# Side-chain replacements in a nanobody against a DUF1772 protein

The site on this DUF1772 domain-containing protein from Cunninghamellaceae poses a mixed chemical problem. Nonpolar helical side chains lie among loops that offer backbone polar groups and charges of both signs, so a binder must bury hydrocarbon without stranding hydrogen-bond partners. All structures here are modeled, and every effect on binding is a prediction rather than a measurement.

Target: MAHPILPLLPLIASTAQTTIGIDAVVAIPVLADLSPADASRFFNRYFYRLLGPIITLGTASSMIGSYIYFRRGGNAYFGWGALLAGLHFAYVPLVMYPCQTILENKTNKDDPRSVEKAVKKWVRVHKFRLVGDIMSAVCFTLALSAKD

Starting nanobody: DVQLVESGGGLVQPGGSLRLSCAASGRSIRYSIMGWFRQAPGKEREFVVAIVLGVRYDDAVSLEGRFTISRDNAKNTVYLQINSLRPEDTAVYYCASLESPLIFSDDWYYDFDYWGQGTLVTVSS

Computed backbone of the complex, before any changes:
């Protein structure tokens, strides 16, 4: 029989994901003030160190929230929270090019600030993703608080 | 402390359905683990189903989805819907609440804090 903490796991995971998202939108803009080489070096370590946790937390909140909603009689907020948590991964296509530009330090002769511009675009997209992650956490909070 | 009063038991025909109610008083059951147990004549009391923060917990091997727990927080009441009744479902059904779950134990469903008096369900032809 599943542990009684199961209903809390989507909220725990979505809150942790939101915290990572806040850090990203606060810390990564600083890279626009660094040399392209320094920005790329930092972003490489930041990105790859957080990839596992981000995938784990988003997958856990989405899958556990869905399981609760479809299989365990959870209310609609578990379903909405799970959907919003899964939509976190829909932002990957929107940031592929900026992400590659920073990771590979793709400075070119016609635009020597290409890495700086990519950082700013990456941050802008991640602000929208962060709103989505916050909404997921709010839905999971409402799921635990909602009246019938 | 919580006081639990079951109702809705009675005599029913095989294949029928029955809804048991468990009215709670003394405090809100919103954040309590609420469960249903049953004890057939001559047998040990057995776990049927529980609800934890709106999420259903059951023993899927033994119950095949015939038992559904729900909660109405406004009425401070828990329900057990029993469908496709069989003679072997004849038992006294107990409502119970667990106010302080042992988060480090896999046996949390054996040790509920407060119990109702039970309501008899008899299934006969």
């Amino acid at each position: 029989m599943a542990h009684p903490i199961l209903p809390l796991l989507p909220l725990i995971a979505s809150t942790a994901q939101t915290t990572i998202g806040i850090d990203a939108v606060v810390a990564i803009p600083v890279l626009a003030d660094l040399s392209p080489a320094d920005a790329s070096r930092f972003f490489n370590r930041y990105f790859y160190r957080l990839l596992g946790p981000i995938i784990t937390l988003g997958t856990a909140s989405s899958m556990i929230g869905s399981y609760i909603y479809f299989r365990r009689g959870g209310n609609a907020y578990f379903g909405w929270g799970a959907l919003l948590a899964g939509l976190h991964f829909a932002y990957v296509p929107l940031v592929m090019y900026p992400c590659q530009t920073i990771l590979e330090n793709k400075t070119n002769k016609d635009d020597p600030r290409s890495v700086e511009k990519a950082v700013k675009k990456w941050v802008r997209v991640h602000k929208f993703r962060l709103v989505g992650d916050i909404m997921s956490a709010v839905c999971f909070t409402l799921a635990l608080s909602a009246k019938d | 402390d919580v006081q639990l009063v079951e109702s809705g038991g009675g005599l029913v025909q095989p294949g029928g359905s029955l809804r048991l109610s468990c009215a709670a008083s003394g405090r809100s059951i919103r954040y309590s683990i609420m469960g249903w147990f049953r004890q057939a004549p001559g047998k040990e009391r057995e776990f049927v189903v529980a609800i934890v923060l709106g999420v259903r917990y059951d023993d899927a091997v033994s119950l095949e989805g015939r038992f559904t727990i729900s909660r109405d927080n406004a009425k401070n009441t828990v329900y057990l819907q029993i469908n496709s009744l069989r003679p072997e479902d004849t038992a006294v059904y107990y409502c119970a609440s667990l106010e302080s779950p042992l988060i480090f134990s896999d046996d949390w469903y054996y040790d509920f804090d407060y119990w109702g008096q039970g309501t008899l369900v008899t299934v006969s032809s």

Numbering is sequential along each chain, not by an antibody scheme. Every replacement is in the binder, and each variant is built from and compared with the best design so far.

## CDR3, CDR1 and the target's termini

The variant I103S with F104D is expected to enhance affinity and is carried forward. In CDR3, Ser103 gives up isoleucine's contact and backbone hydrogen bond with target His3, while position 104 only grazes that residue before and after. Gains appear elsewhere: binder Ile33 meets target Pro4, binder Arg71 meets target Asp148, and binder Trp108 hydrogen-bonds to the target's Ala2 backbone. Removing two hydrophobic side chains may let the binder settle differently.

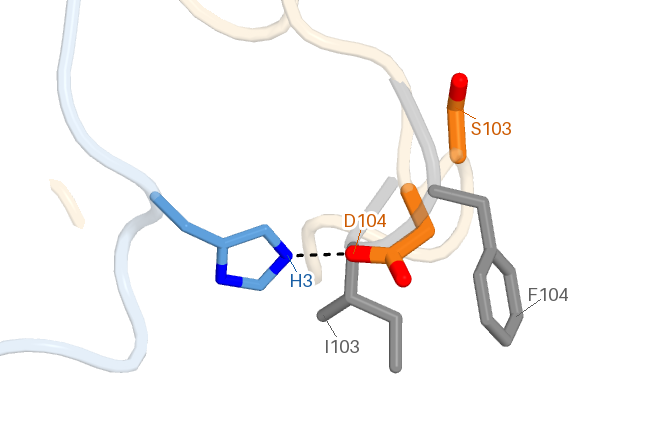
I103S and F104D near target His3, with the old binder laid onto the new pose, old side chains gray, new ones orange and target residues blue. Only one of the repeated predictions is pictured each time, with dashes for its possible hydrogen bonds; the text counts only contacts that most of the models share.

R30L with D104N is less likely to bind, by the model, and is dropped. Arg30 in CDR1 hydrogen-bonds to the backbone of target Ser145, which a leucine side chain cannot do. Asn104 remains peripheral, so the lost bond is the likelier cause.

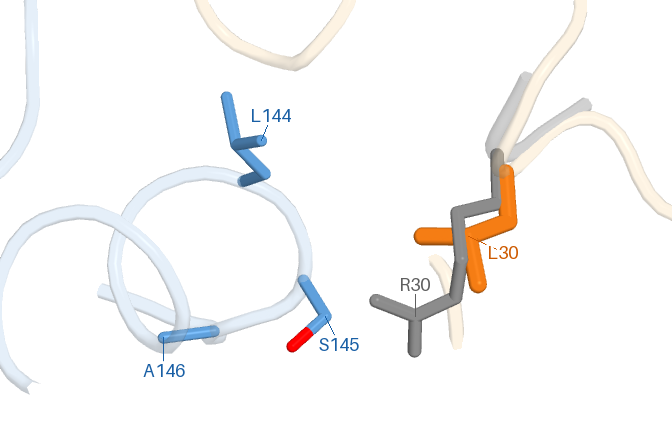
R30L beside target Leu144, Ser145 and Ala146.

## CDR2 and Trp108

Combining R56Q and W108L is expected to reduce affinity sharply. Arg56 in CDR2 bonds to the backbone of target Arg71 and Arg72, lying against the latter despite their like charges. Trp108 covers target Met1 and Pro4 and bonds to Ala2. The model cannot place this variant reliably, and either loss could be responsible.

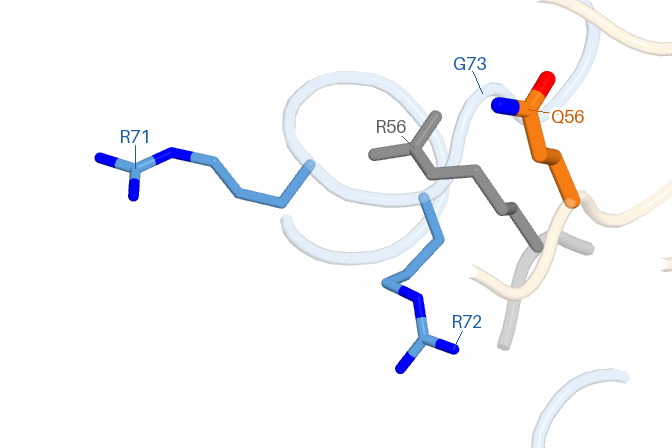
R56Q with target Arg71, Arg72 and Gly73.

G54Y with V55S is also far less likely to bind, by the model. Val55 in CDR2 fits among target Pro7, Ile68, Arg72 and Phe78, a largely nonpolar pocket ill suited to serine. Gly54 skims the target's Arg72–Gly74 loop, where tyrosine may lack room. No dependable complex emerges to test either explanation.

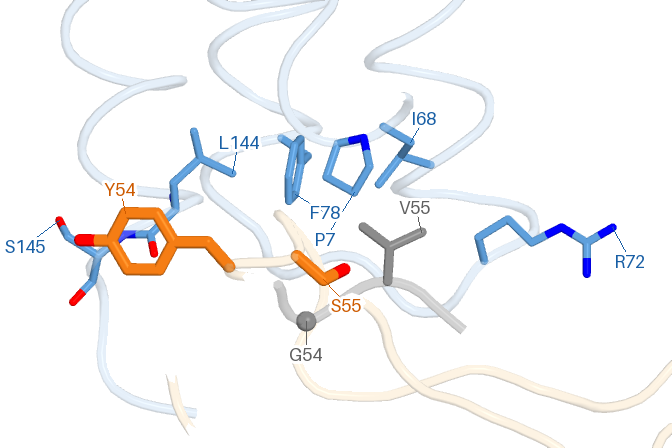
G54Y and V55S laid onto the earlier design's pose, with target Pro7, Ile68, Arg72, Phe78, Leu144 and Ser145.

V52H with Y57F is expected to enhance affinity, giving a new best design so far. In CDR2, His52 keeps valine's contacts with target Pro4 and Pro7. Tyr57 touched target Met1, Ala2 and His3 and bonded to the His3 backbone, whereas Phe57 lies against Ala2, Pro4, Leu6 and Pro7. Without a hydroxyl, the ring plausibly favors this more nonpolar surface, though His52 may contribute.

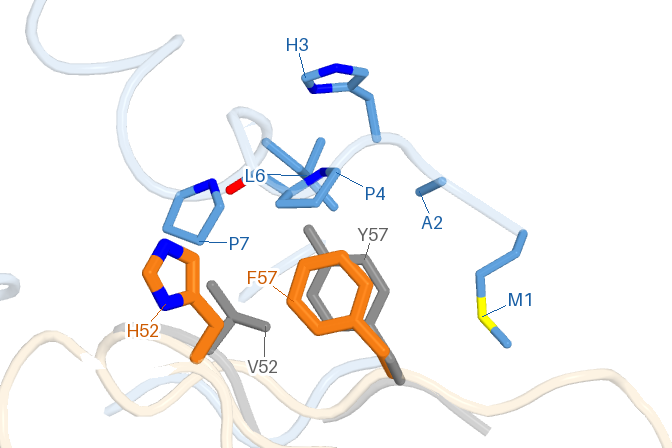
V52H and Y57F against target Met1, Ala2, His3, Pro4, Leu6 and Pro7.

A large reduction in affinity is expected from V55T with W108V, whose binding position is uncertain. Threonine keeps valine's shape but brings a hydroxyl to the pocket at target Ile68 and Phe78. Val108 lacks both the broad ring and the side-chain donor of tryptophan.

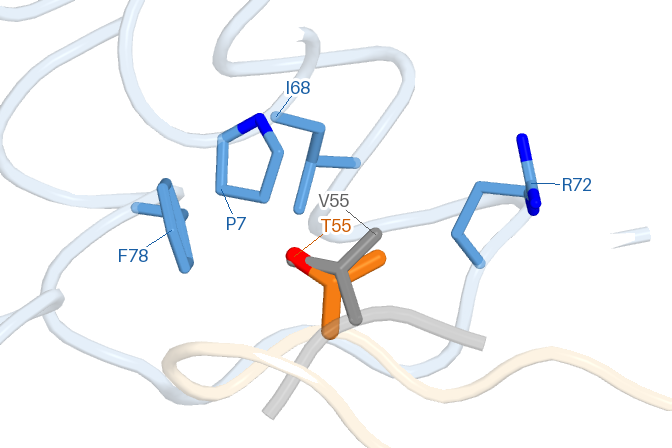
V55T among target Pro7, Ile68, Arg72 and Phe78.

## Residues facing the target's first helix

By the model, H52W with P101M makes binding much less likely. Trp52 adds target Leu8 to histidine's contacts, but Met101 in CDR3 largely loses proline's contact with target Pro4. Binder Ile33 also loses Pro4, Leu53 loses target Leu8, and Trp108 loses its hydrogen bond. The larger ring may displace its neighbors, or losing proline may loosen the loop.

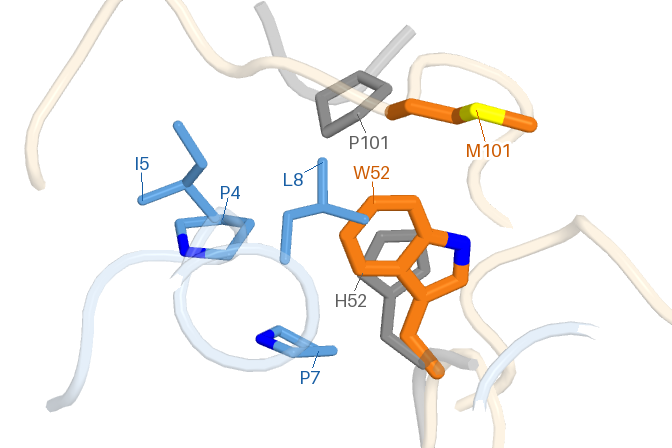
H52W and P101M near target Pro4, Ile5, Pro7 and Leu8.

I33V with V55L is expected to reduce affinity greatly and yields no trustworthy complex. Valine shortens the CDR1 side chain that meets target Pro4. Leucine keeps position 55 nonpolar but may overfill its pocket.

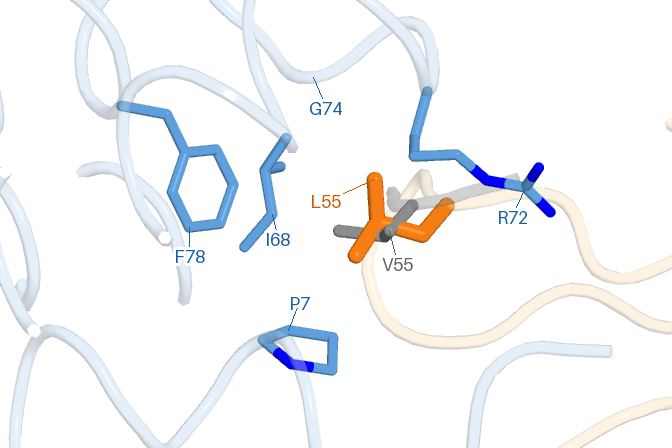
V55L with target Pro7, Ile68, Arg72, Gly74 and Phe78.

The variant L53S with W108N is far less likely to bind, by the model, which leaves its orientation unresolved. Leu53 in CDR2 spans target Pro7, Leu8 and Leu144. Both replacements put smaller polar groups where large side chains covered nonpolar surface.

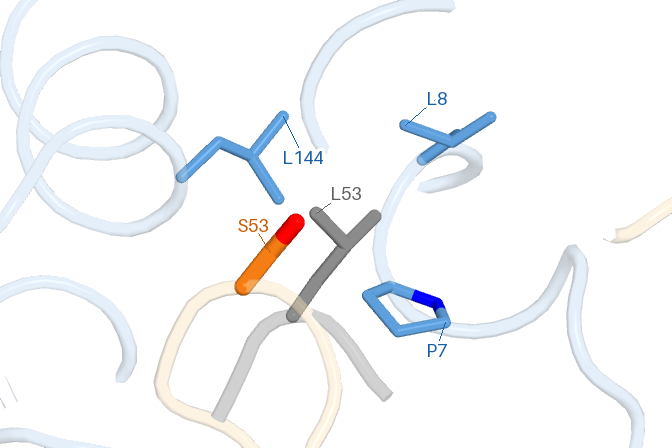
L53S facing target Pro7, Leu8 and Leu144.

R30Y with L53I is expected to reduce affinity markedly. Tyr30 extends hydrogen bonding from target Ser145 to the Leu144 and Ala146 backbone and touches Lys147. Ile53, however, retains only target Leu144. Binder Phe57 gains target Met1, while binder His52 loses Pro4 and binder Arg71 loses Asp148. Added polar contacts apparently cannot offset a weaker hold on the first helix.

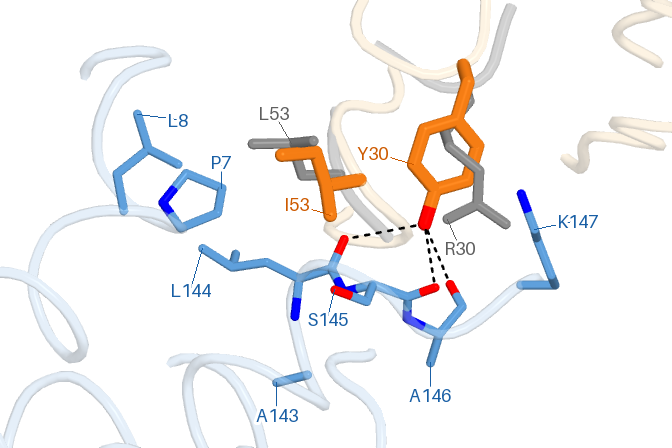
R30Y and L53I with target Pro7, Leu8 and Ala143 through Lys147.

I33V with L102Y is more likely to bind, by the model, and becomes the best design so far. Leu102 in CDR3 had no lasting contact, whereas Tyr102 covers target Pro4, Ile5 and Leu8, probably supplying the gain. Binder Arg30 and Asp104 add hydrogen bonds to target Ala146 and His3, respectively. Val33 keeps its Pro4 contact, which points to V55L as the earlier liability.

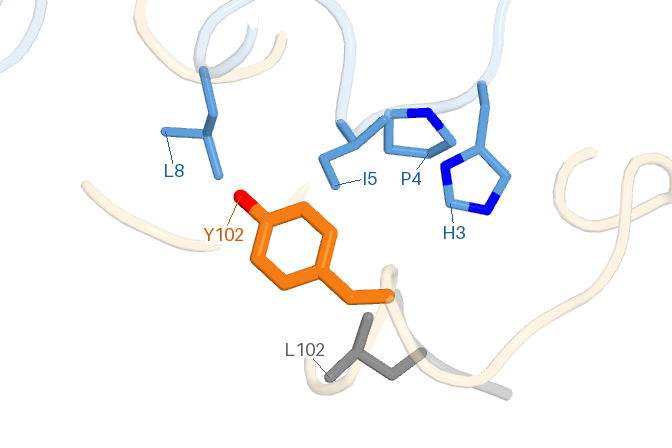
L102Y beside target His3, Pro4, Ile5 and Leu8.

## The helical patch and the target's N-terminus

Affinity is expected to fall steeply with L53A and Y109A. Ala53 reaches only target Pro7, and Ala109 in CDR3 scarcely meets target Met1, against which tyrosine rested. Binder Asn73 also loses a hydrogen bond to target Asp148. Both truncations probably uncover nonpolar surface.

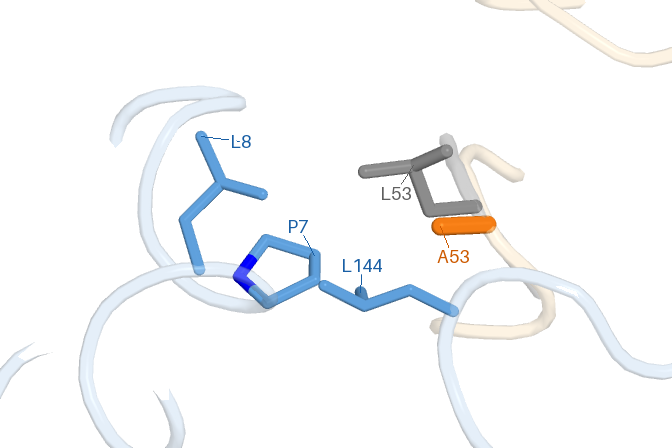
L53A facing target Pro7, Leu8 and Leu144.

L53I with Y109F is likewise expected to reduce affinity substantially. Phe109 preserves the contact with target Met1, but Ile53 again loses target Pro7 and Leu8, and binder Asn73 and Asp104 lose their hydrogen bonds. The repetition suggests that leucine's branching matters, beyond its hydrophobicity.

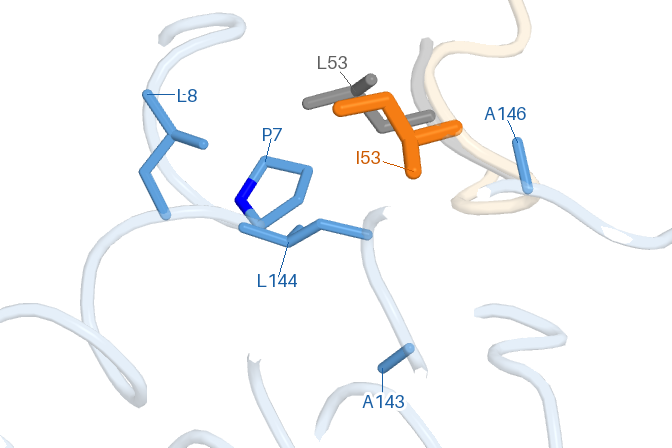
L53I with target Pro7, Leu8, Ala143, Leu144 and Ala146.

The model finds F57Y with Y102P much less likely to bind. Tyr57 regains its bond to the target's His3 backbone but leaves Leu6 and Pro7. Pro102 touches target His3 and Pro4 while giving up Ile5 and Leu8. Binder His52 and Ser103 gain hydrogen bonds, but His52, Pro101 and Asp104 each lose an interaction. Reduced coverage of the helix probably outweighs the new bonds.

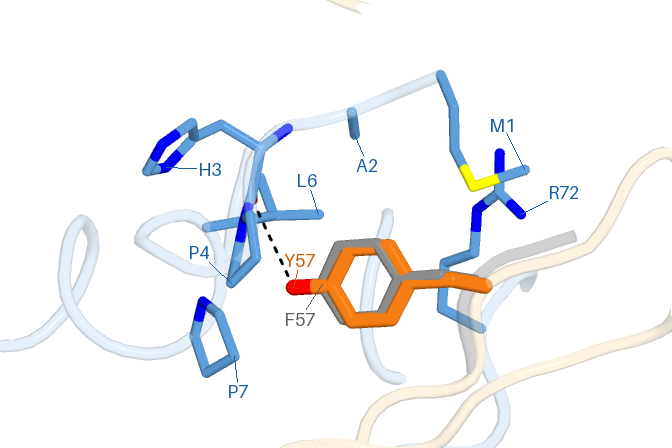
F57Y with target Met1 through Pro4, Leu6, Pro7 and Arg72.

## The target's C-terminal rim

R30E with Y102N is expected to reduce affinity severely. Neither new side chain holds a contact: Glu30 forfeits the bonds to target Ser145 and Ala146, and Asn102 leaves the helical patch. Binder His52 gains a hydrogen bond, while Asn73 and Asp104 lose theirs. Glutamate cannot donate to backbone carbonyls, and asparagine is probably too small and polar to replace the ring.

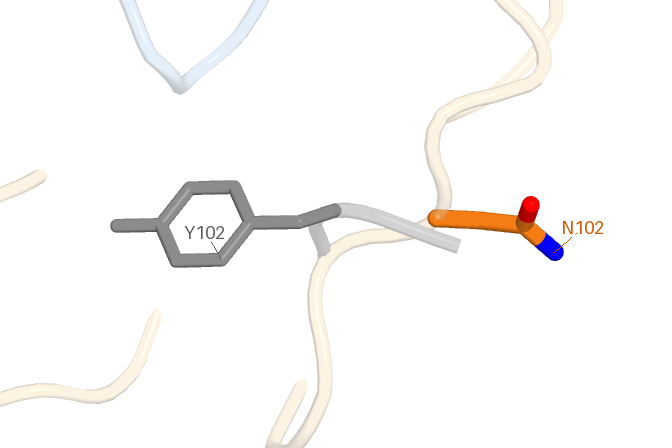
Y102N with the old binder laid onto the new pose and no target residue close enough to be drawn.

R30Y with Y109I leaves expected affinity essentially unchanged and is not adopted. Tyr30 bonds to the backbone of target Leu144 instead of Ser145 and Ala146. Ile109 releases target Met1, and binder Asp104 loses its bond. This suggests that both positions tolerate change, and that L53I drove the losses in both variants containing it.

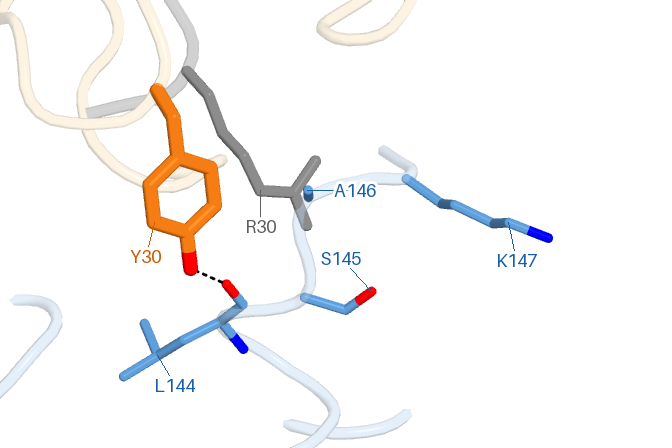
R30Y near target Leu144, Ser145, Ala146 and Lys147.

G54R with Y109K is far less likely to bind, by the model. Arg54 forms a salt bridge with target Asp148 and bonds to the Ala146 and Lys147 backbone, while Lys109 still touches target Met1. Binder Arg30 loses its Ala146 bond and Asp104 its His3 bond. These contacts do not readily explain so large a decline, although replacing glycine may strain CDR2.

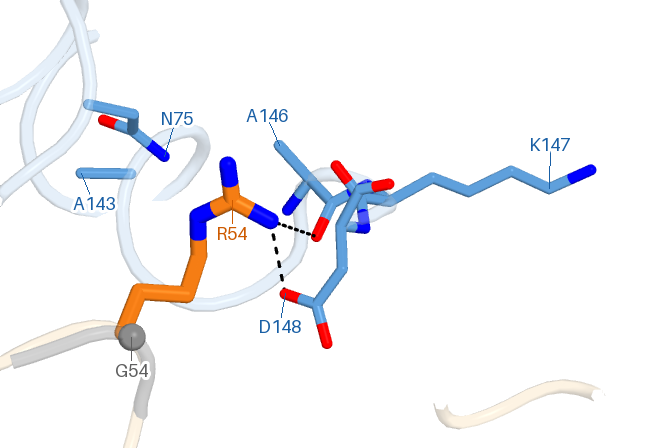
G54R with target Asn75, Ala143, Ala146, Lys147 and Asp148.

## What the site favors

The best design overall carries I33V, V52H, Y57F, L102Y, I103S and F104D. Its interface is modeled with confidence, and it is predicted to be far more likely to bind than the starting nanobody.

Final nanobody: DVQLVESGGGLVQPGGSLRLSCAASGRSIRYSVMGWFRQAPGKEREFVVAIHLGVRFDDAVSLEGRFTISRDNAKNTVYLQINSLRPEDTAVYYCASLESPYSDSDDWYYDFDYWGQGTLVTVSS

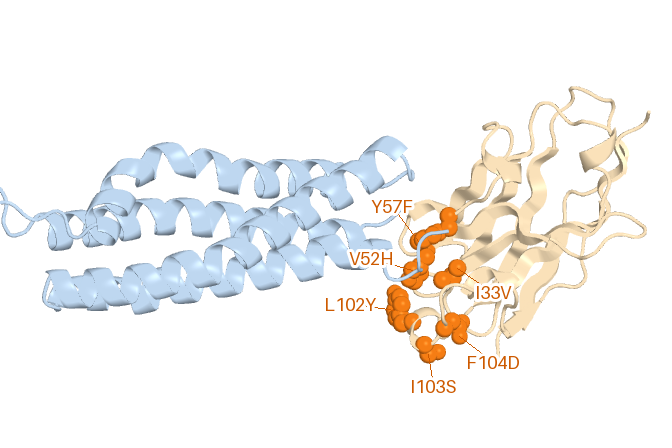
The final complex, with the target pale blue, the binder pale orange and side chains that differ from the start as orange spheres.

The predictions favor close nonpolar coverage of the target from Pro4 to Leu8. The binder supplies it with leucine at 53, valine at 55, and aromatic rings at Phe57 and Tyr102, supported by Val33, His52 and Pro101. Binder Trp108 covers the N-terminus, and every variant replacing it fares poorly, though always alongside a CDR2 replacement.

At the edges, the models favor a hydrogen-bond donor, arginine or tyrosine, at binder position 30. They retain binder Arg56 and Asp58 against target Arg72, and binder Arg71 and Asn73 against target Asp148. Polar residues suit binder positions 103 and 104, and 109 appears more permissive.

Because the replacements come in pairs, individual assignments remain inferences. The predictions nonetheless argue against changing the size, branching or polarity of binder residues 53 and 55, putting bulk at Gly54, or trading helix coverage for extra hydrogen bonds.